Q: The target is the flagellar protein FlaF from Magnetospirillum: MRQPASPYGAYERMQATGLKGRAGEAMAFVRAANALEAACRAPVSRAILDNALKRNQKLWTLVQIEVTAPDHPLPAPIRANLLDLSRFVDHQTIKALSSGRPDDARCLIEIDREIAAGLMA

The starting binder is a 120-residue nanobody: DVQLVESGGGLVQAGGSLRLSCAASGFTVFIYEMYWGRQAPGKGREWVSGIRFGEGGTAYASSVKGRFTISRDNAKNTLYLQMNNLKPEDTALYYCAKEVLLFPGILDYWGQGTQVTVSS

The two are predicted to dock like this:
């Protein structure tokens, strides 16, 4: 598990240029966020919310697989961060599936959109 | 609409305690890596303490370890810094900061800060 570190050290100088041109990957996160957001609008259908959560879970499982692959091109600190984040997403997804409450799913929308924004930068 | 507002600073005697608050709006504190920094007069910015998203851990600069405790209240969307056994060297403008979610170590936003002054 990565510990928080000073933003004024080596991680602070990390360039995101290795992420340039990943717009296609970003669109997967945009679509997942949009599906979750739509599923959270009243009136909430438990079936639609569960489906959006499970689709998002599949996306993040692919992230786990990709960032742990040998010779993955992303910088190691970003790969470690995505792996830690994927584990948080797994935990939060289980919570939302169990409760059926949109409020438990809303942070997943924010996460997906922030990842998409980072990949488009 | 992202906003970080620090409060809780003031004048305190050496050995005293203060609790700083950082109220956040426009984003969910719980999912980001957040930290406290400080800037003493005539000096550069110094990272003080950080907290990772979810159940991730906390970390502290060596100068404050054992005296300061970072925490958050997810219901209030607020980050805290409990400062104990304050020393004159802790005198600084204290600010909280939010990192970009994907890129650890890259600042996104920071507040204007709250002044802490520790007298001898």
């Amino acid at each position: 598990m990565r510990q928080p570190a000073s933003p004024y050290g080596a991680y602070e100088r990390m360039q995101a240029t290795g992420l340039k041109g990943r717009a296609g990957e970003a669109m997967a996160f945009v679509r997942a966020a949009n599906a979750l957001e739509a599923a959270c609008r009243a009136p909430v259908s438990r079936a639609i919310l569960d489906n959006a959560l499970k689709r998002n879970q599949k996306l993040w499982t692919l992230v786990q697989i990709e960032v742990t692959a040998p010779d993955h091109p992303l910088p190691a600190p970003i790969r470690a961060n995505l792996l830690d984040l994927s584990r948080f997403v797994d935990h939060q997804t289980i919570k939302a599936l169990s409760s059926g409450r949109p409020d438990d799913a809303r942070c997943l929308i924010e996460i997906d959109r922030e990842i998409a924004a980072g990949l488009m930068a | 609409d992202v906003q970080l507002v620090e409060s809780g600073g003031g004048l305190v005697q050496a050995g005293g305690s203060l609790r700083l608050s950082c109220a956040a709006s426009g984003f969910t504190v719980f999912i980001y890596e957040m930290y406290w920094g400080r800037q003493a007069p005539g000096k550069g910015r110094e990272w003080v303490s950080g907290i990772r998203f979810g159940e991730g851990g906390t970390a502290y600069a060596s100068s404050v370890k054992g005296r300061f405790t970072i925490s958050r209240d997810n219901a209030k969307n607020t980050l805290y810094l409990q400062m104990n056994n304050l020393k004159p060297e802790d005198t600084a403008l204290y600010y909280c900061a939010k990192e970009v979610l994907l890129f650890p170590g890259i600042l996104d936003y920071w507040g204007q800060g709250t002044q802490v002054t520790v007298s001898s």

Where do they meet?

A: Nothing here is measured: the structures and all effects on binding are a model's predictions. Numbering runs sequentially along each chain, without an antibody scheme. The binder's CDR loops cover a helical face of FlaF, where hydrophobic Ile78, Leu82, Leu85, Phe88, Ile111 and Ile115 lie alongside polar Asn81, Asp84, Glu110 and Glu114. The target's N-terminal stretch also rests against the binder.

Q: What does the first step, T58Q, do?

A: Binder Thr58, in CDR2, only grazes target Gln3 and Pro4. With the edit, the modelled interface deteriorates, so the start remains the incumbent, the best design so far. The variant has no reliable pose, and such faint contacts do not explain the loss.

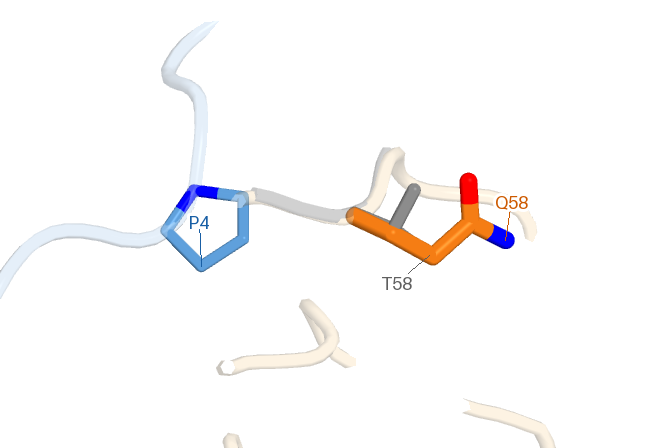
T58Q is overlaid on the incumbent's pose near target Pro4, with the old side chain gray, the new one orange and target residues blue. Throughout, dashed lines are the polar contacts of just the one model drawn; some don't hold up in repeat predictions, and the text doesn't count them.

Q: What about R52T with V100S?

A: Binder Arg52, in CDR2, forms a salt bridge with target Asp84, hydrogen-bonds to Asn81 and the Arg2 backbone, and lies against Arg2 through Pro4. Binder Val100, in CDR3, has no lasting contact. The modelled interface deteriorates, leaving the placement uncertain. Short, neutral threonine probably cannot replace arginine's polar network, though the edits are not separated.

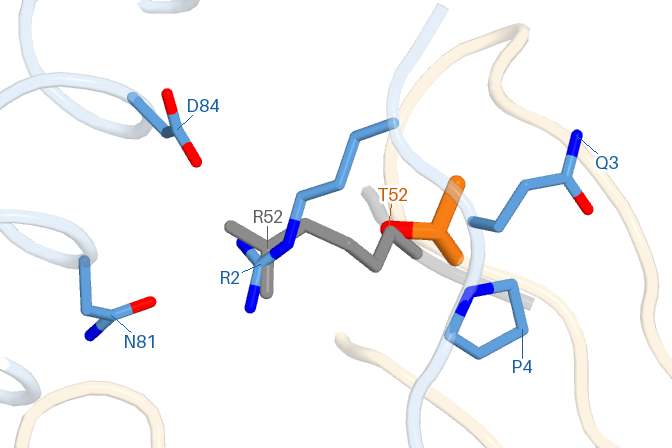
R52T is shown with target Arg2, Gln3, Pro4, Asn81 and Asp84.

Q: And T28N?

A: Binder Thr28, in CDR1, hydrogen-bonds to target Glu110 through both backbone and side chain. Here the modelled interface deteriorates, and no dependable pose emerges. Asparagine can also donate hydrogen bonds, but its amide may sit too far out to share this grip on the carboxylate.

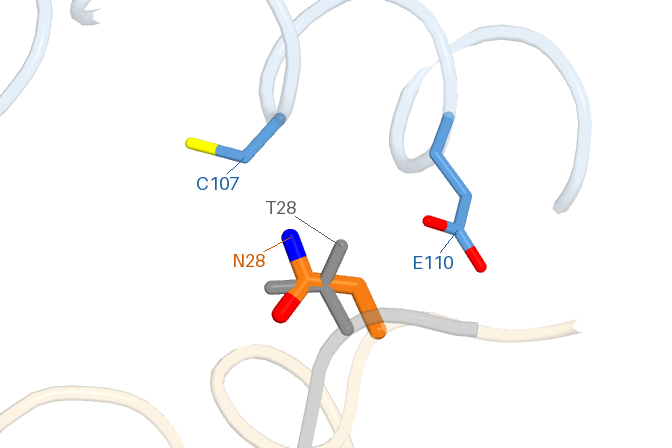
T28N appears beside target Cys107 and Glu110.

Q: How does G105H fare?

A: Binder Gly105, in CDR3, brushes target Pro7, Tyr11 and Glu12. The modelled interface deteriorates, with no trustworthy placement. The loop may need glycine's small size or its backbone freedom.

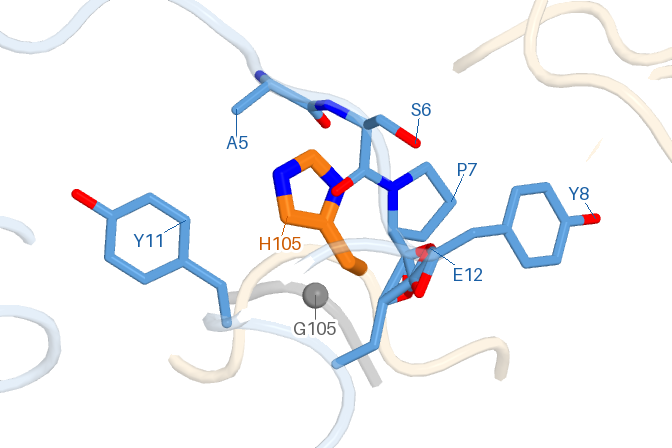
G105H is overlaid on the incumbent's pose near target Pro7, Tyr11 and Glu12.

Q: What happens with F30M and L102F together?

A: In CDR1, binder Phe30 rests on target Phe88. In CDR3, binder Leu102 nestles among target Leu19, Ile78, Leu82, Ile115, Gly118 and Leu119. The modelled interface improves, and both edits enter the incumbent.

Met30 keeps target Phe88 and adds Cys107, while Phe102 keeps all of leucine's partners except Leu19. Nearby, binder Phe103 gains target Ala121, and binder Pro104 gains target Met14 and Ile78. A larger ring may fill the hydrophobic patch better, and flexible methionine may follow the surface more closely, but neither edit can be credited alone.

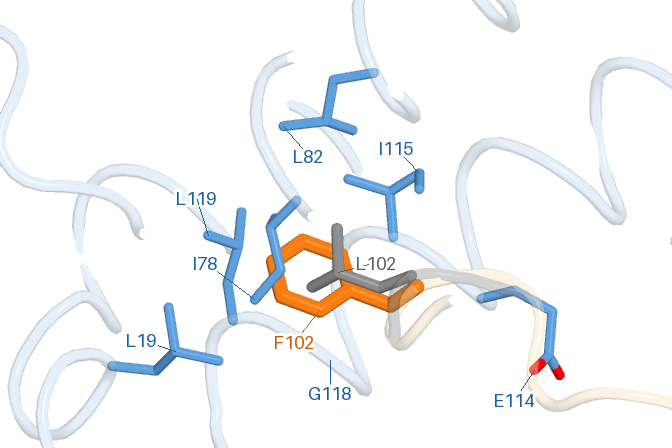
L102F is shown among target Leu19, Ile78, Leu82, Ile115, Gly118 and Leu119.

Q: What does E33N do?

A: Binder Glu33, in CDR1, makes a salt bridge with target Arg2, touches Pro4 and hydrogen-bonds to the Ala5 backbone. The modelled interface improves, making this the incumbent. Yet Asn33 has no steady partner, the pose shifts, and the binder loses contacts from Tyr35 to target Ala5 and Pro7 and from Trp47 to target Ser6. The contacts do not explain the gain, though they suggest that this hold on the target's N-terminus is dispensable.

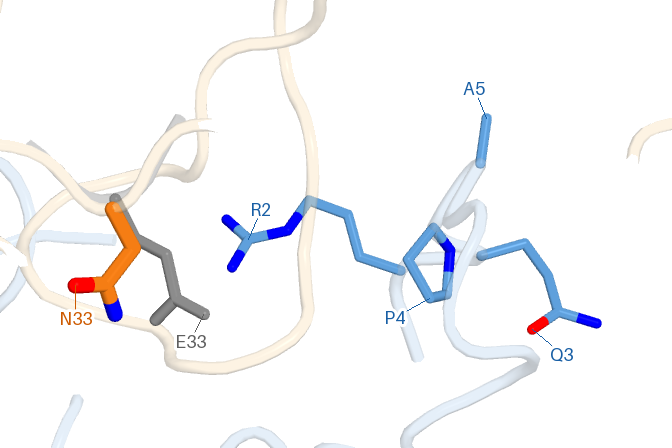
E33N appears with target Arg2, Gln3, Pro4 and Ala5.

Q: And G50K with L107F?

A: Neither binder Gly50, in CDR2, nor Leu107, in CDR3, touches the target consistently. The modelled interface holds about level, and the incumbent stays. The pose moves, but neither new side chain finds a partner, which may be why the extra bulk matters little.

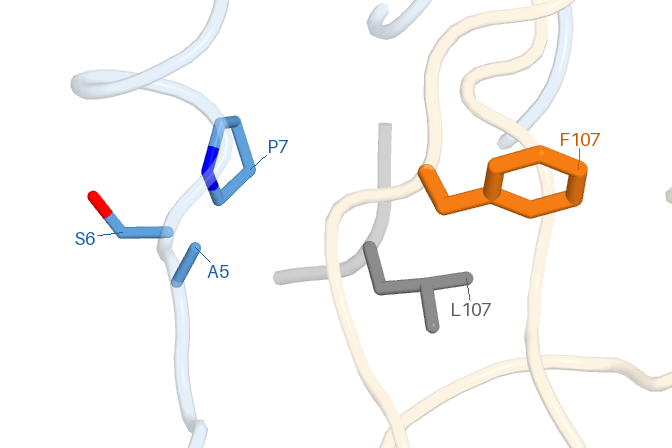
L107F is shown near target Ala5, Ser6 and Pro7.

Q: What about I106V?

A: Binder Ile106, in CDR3, just skims target Arg2. The modelled interface is essentially unchanged, so the edit is not kept. In a shifted pose, Val106 grazes target Pro7 instead. The missing carbon seems to contribute little.

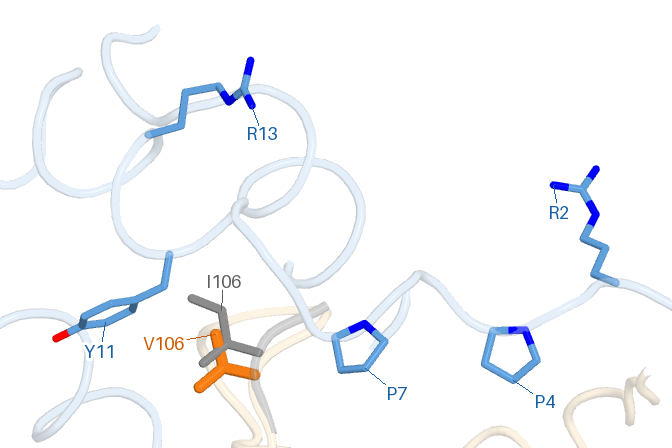
I106V appears with target Arg2, Pro4, Pro7, Tyr11 and Arg13.

Q: How does P104Y turn out?

A: Binder Pro104, in CDR3, now sits against target Pro77, Ile78 and Asn81. The modelled interface deteriorates sharply, and the binder cannot be placed reliably. Proline probably shapes the loop while fitting close to the helix, whereas tyrosine removes that restraint and needs much more room.

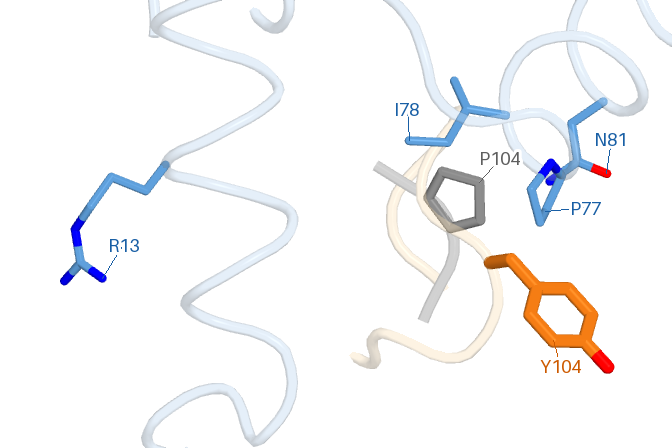
P104Y is shown with target Arg13, Pro77, Ile78 and Asn81.

Q: What comes of Y32D with F102P?

A: Binder Tyr32, in CDR1, hydrogen-bonds to target Glu110 and leans on both Glu110 and Glu114. Binder Phe102 covers the hydrophobic patch around target Leu82 and Ile115. The modelled interface deteriorates severely, without a credible pose. Aspartate would put negative charge beside two glutamates, and proline would give up the aromatic packing and constrain the backbone. Either could be responsible.

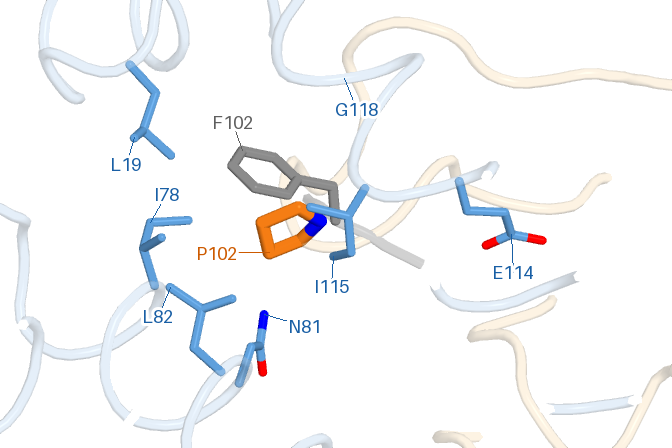
F102P appears among target Ile78, Asn81, Leu82, Ile115 and Gly118.

Q: And Y32W with F103I?

A: Binder Tyr32 has the same contacts with the target glutamates, while binder Phe103, in CDR3, touches target Ile78, Gly118 and Ala121. This step makes the modelled interface deteriorate greatly, and no firm pose results. Tryptophan lacks tyrosine's hydroxyl, and branched isoleucine may not reach as far as the phenyl ring, but their shares of the loss are unknown.

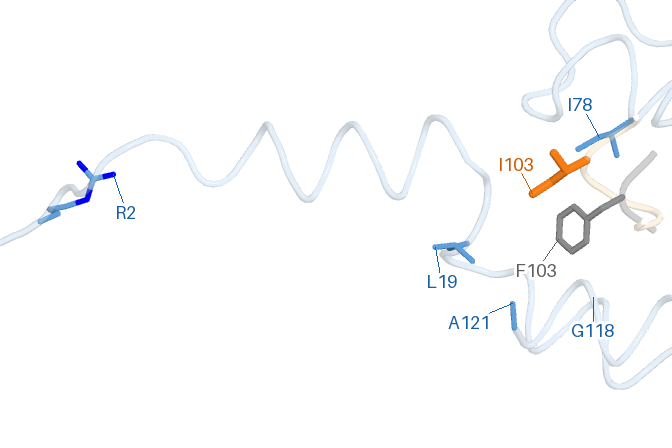
F103I is shown with target Leu19, Ile78, Gly118 and Ala121.

Q: What if L101I accompanies P104Y?

A: Binder Leu101, in CDR3, makes a backbone hydrogen bond to target Asn81 and lies against Leu85, Ile111 and Glu114. Binder Pro104 still meets target Pro77, Ile78 and Asn81. The modelled interface deteriorates steeply, leaving the pose unresolved. P104Y alone already causes a large loss, so this says little about isoleucine at 101.

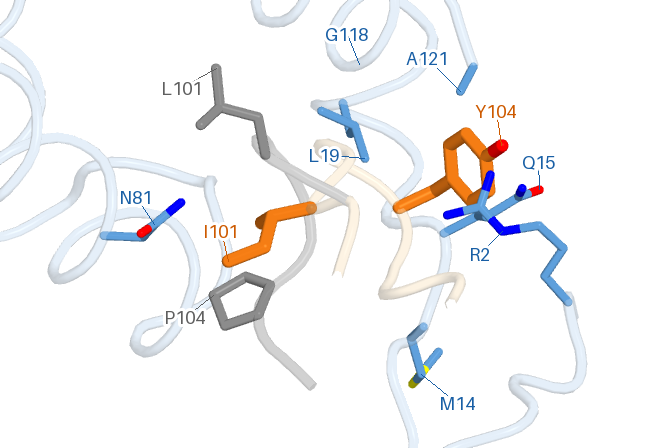
P104Y and L101I are overlaid on the incumbent's pose near target Leu19, Asn81, Gly118 and Ala121.

Q: How about G105N with L107F?

A: Neither binder Gly105 nor Leu107 has a steady target contact in the incumbent. The modelled interface deteriorates sharply. The pose shifts and neither new residue gains a partner, so contacts offer no explanation. Since L107F is tolerated alongside G50K and G105H causes a loss alone, suspicion falls on replacing glycine, perhaps through a change in loop shape.

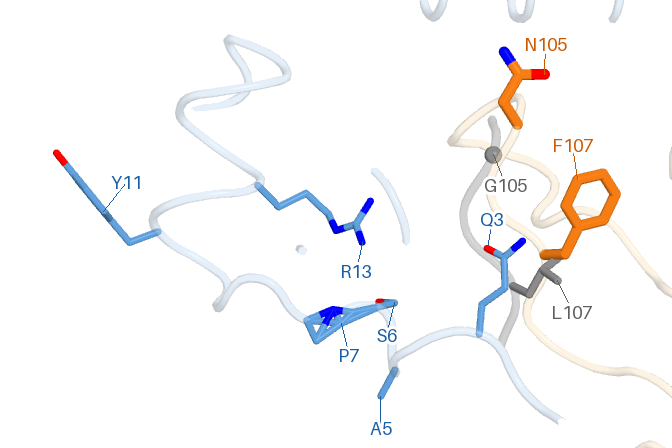
G105N and L107F appear near target Gln3, Ser6, Pro7, Tyr11 and Arg13.

Q: What does V100H do?

A: Binder Val100 still makes no regular contact with the target. The modelled interface improves, and His100 joins the incumbent. It lightly touches target Glu114, while binder Tyr32 stops packing against that residue. A polar ring may suit this acidic edge better than valine, though so faint a contact is only a tentative explanation.

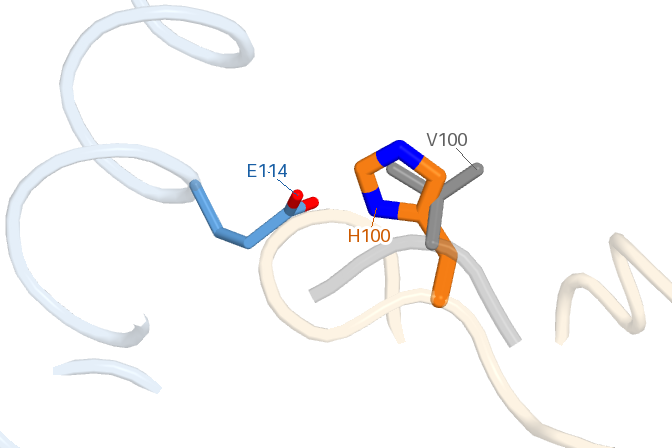
V100H is shown beside target Glu114.

Q: And Y32H?

A: Binder Tyr32 now both hydrogen-bonds to and rests on target Glu110. With histidine, the modelled interface deteriorates. His32 only brushes Glu110, probably because it is too short to reach where the tyrosine hydroxyl does. A need for that hydroxyl would also fit the paired steps containing Y32D and Y32W.

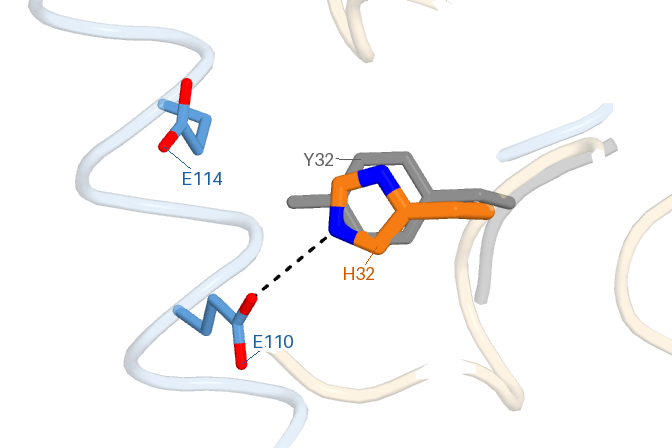
Y32H appears with target Glu110 and Glu114.

Q: What follows from F102K with I106V?

A: Binder Phe102 contacts target Ile78, Leu82, Ile115, Gly118 and Leu119, and its backbone hydrogen-bonds to Asn81. Binder Ile106 has no stable partner. The modelled interface deteriorates heavily, with no reliable placement. The likely cost is putting a charged lysine into a hydrophobic patch, given that I106V makes little difference in the earlier step.

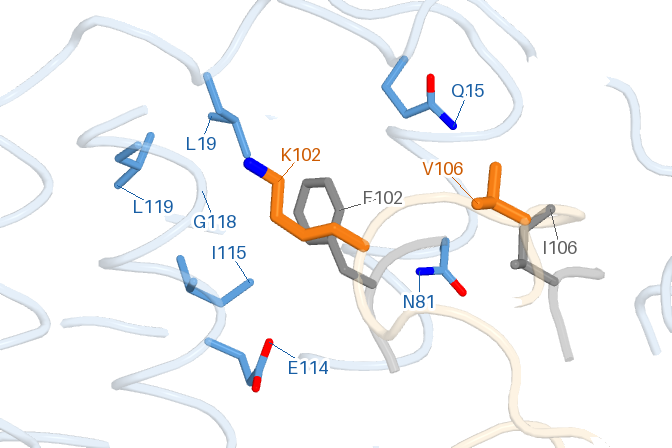
F102K and I106V are shown with target Asn81, Glu114, Ile115, Gly118 and Leu119.

Q: And I106V alone on this incumbent?

A: Binder Ile106 again starts without a steady contact. The modelled interface stays much the same, and the incumbent stands. Val106 finds no partner either, and its neutrality points to lysine as the cause of the previous loss.

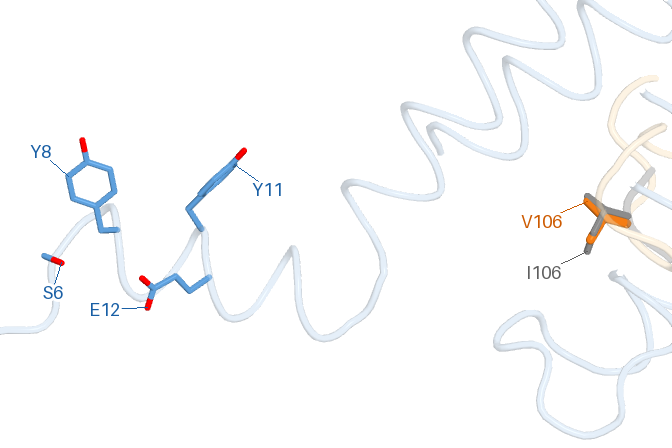
I106V appears near target Ser6, Tyr8, Tyr11 and Glu12.

Q: Which design is best overall?

A: The one carrying F30M, E33N, V100H and L102F: DVQLVESGGGLVQAGGSLRLSCAASGFTVMIYNMYWGRQAPGKGREWVSGIRFGEGGTAYASSVKGRFTISRDNAKNTLYLQMNNLKPEDTALYYCAKEHLFFPGILDYWGQGTQVTVSS

Its modelled interface improves greatly on the start, though the prediction of that interface is only moderately confident.

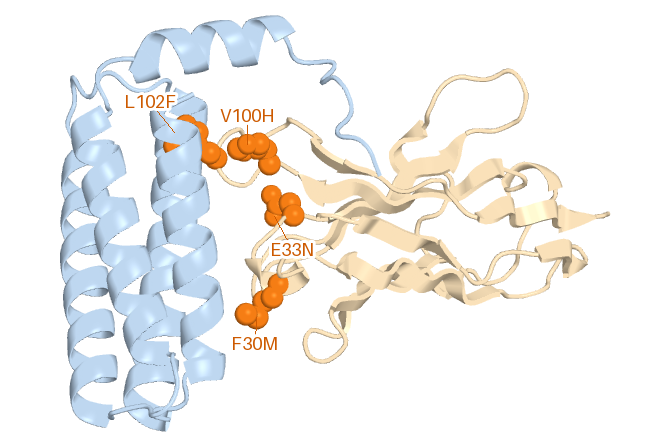
The whole final complex shows the target in pale blue and the binder in pale orange, with side chains that differ from the start as orange spheres.

Q: So what does FlaF want from a binder?

A: The predictions favor a hydrophobic CDR3 tip against the helices. Binder Leu101 covers target Leu85 and Ile111, a large nonpolar residue such as Phe102 occupies the patch around target Leu82 and Ile115, and binder Phe103 and Pro104 flank target Ile78. The backbones of Leu101 and Phe102 hydrogen-bond to target Asn81. Binder Met30, Ile31 and Phe53 extend the packing toward target Phe88 and Cys107, although no step varies the last two.

Around that core, they favor polar partners with the reach to meet the target's acids: binder Thr28 and Tyr32 for Glu110, binder Arg52 for Asp84 and, more tentatively, binder His100 near Glu114. Neutral asparagine is preferred to glutamate at binder position 33, even at the cost of a salt bridge, and position 106 accepts isoleucine or valine.

They disfavor lysine at binder position 102, tyrosine in place of Pro104, and the tested replacements of Thr28 and Tyr32. They also favor keeping binder Gly105, which appears to matter even without a steady contact of its own.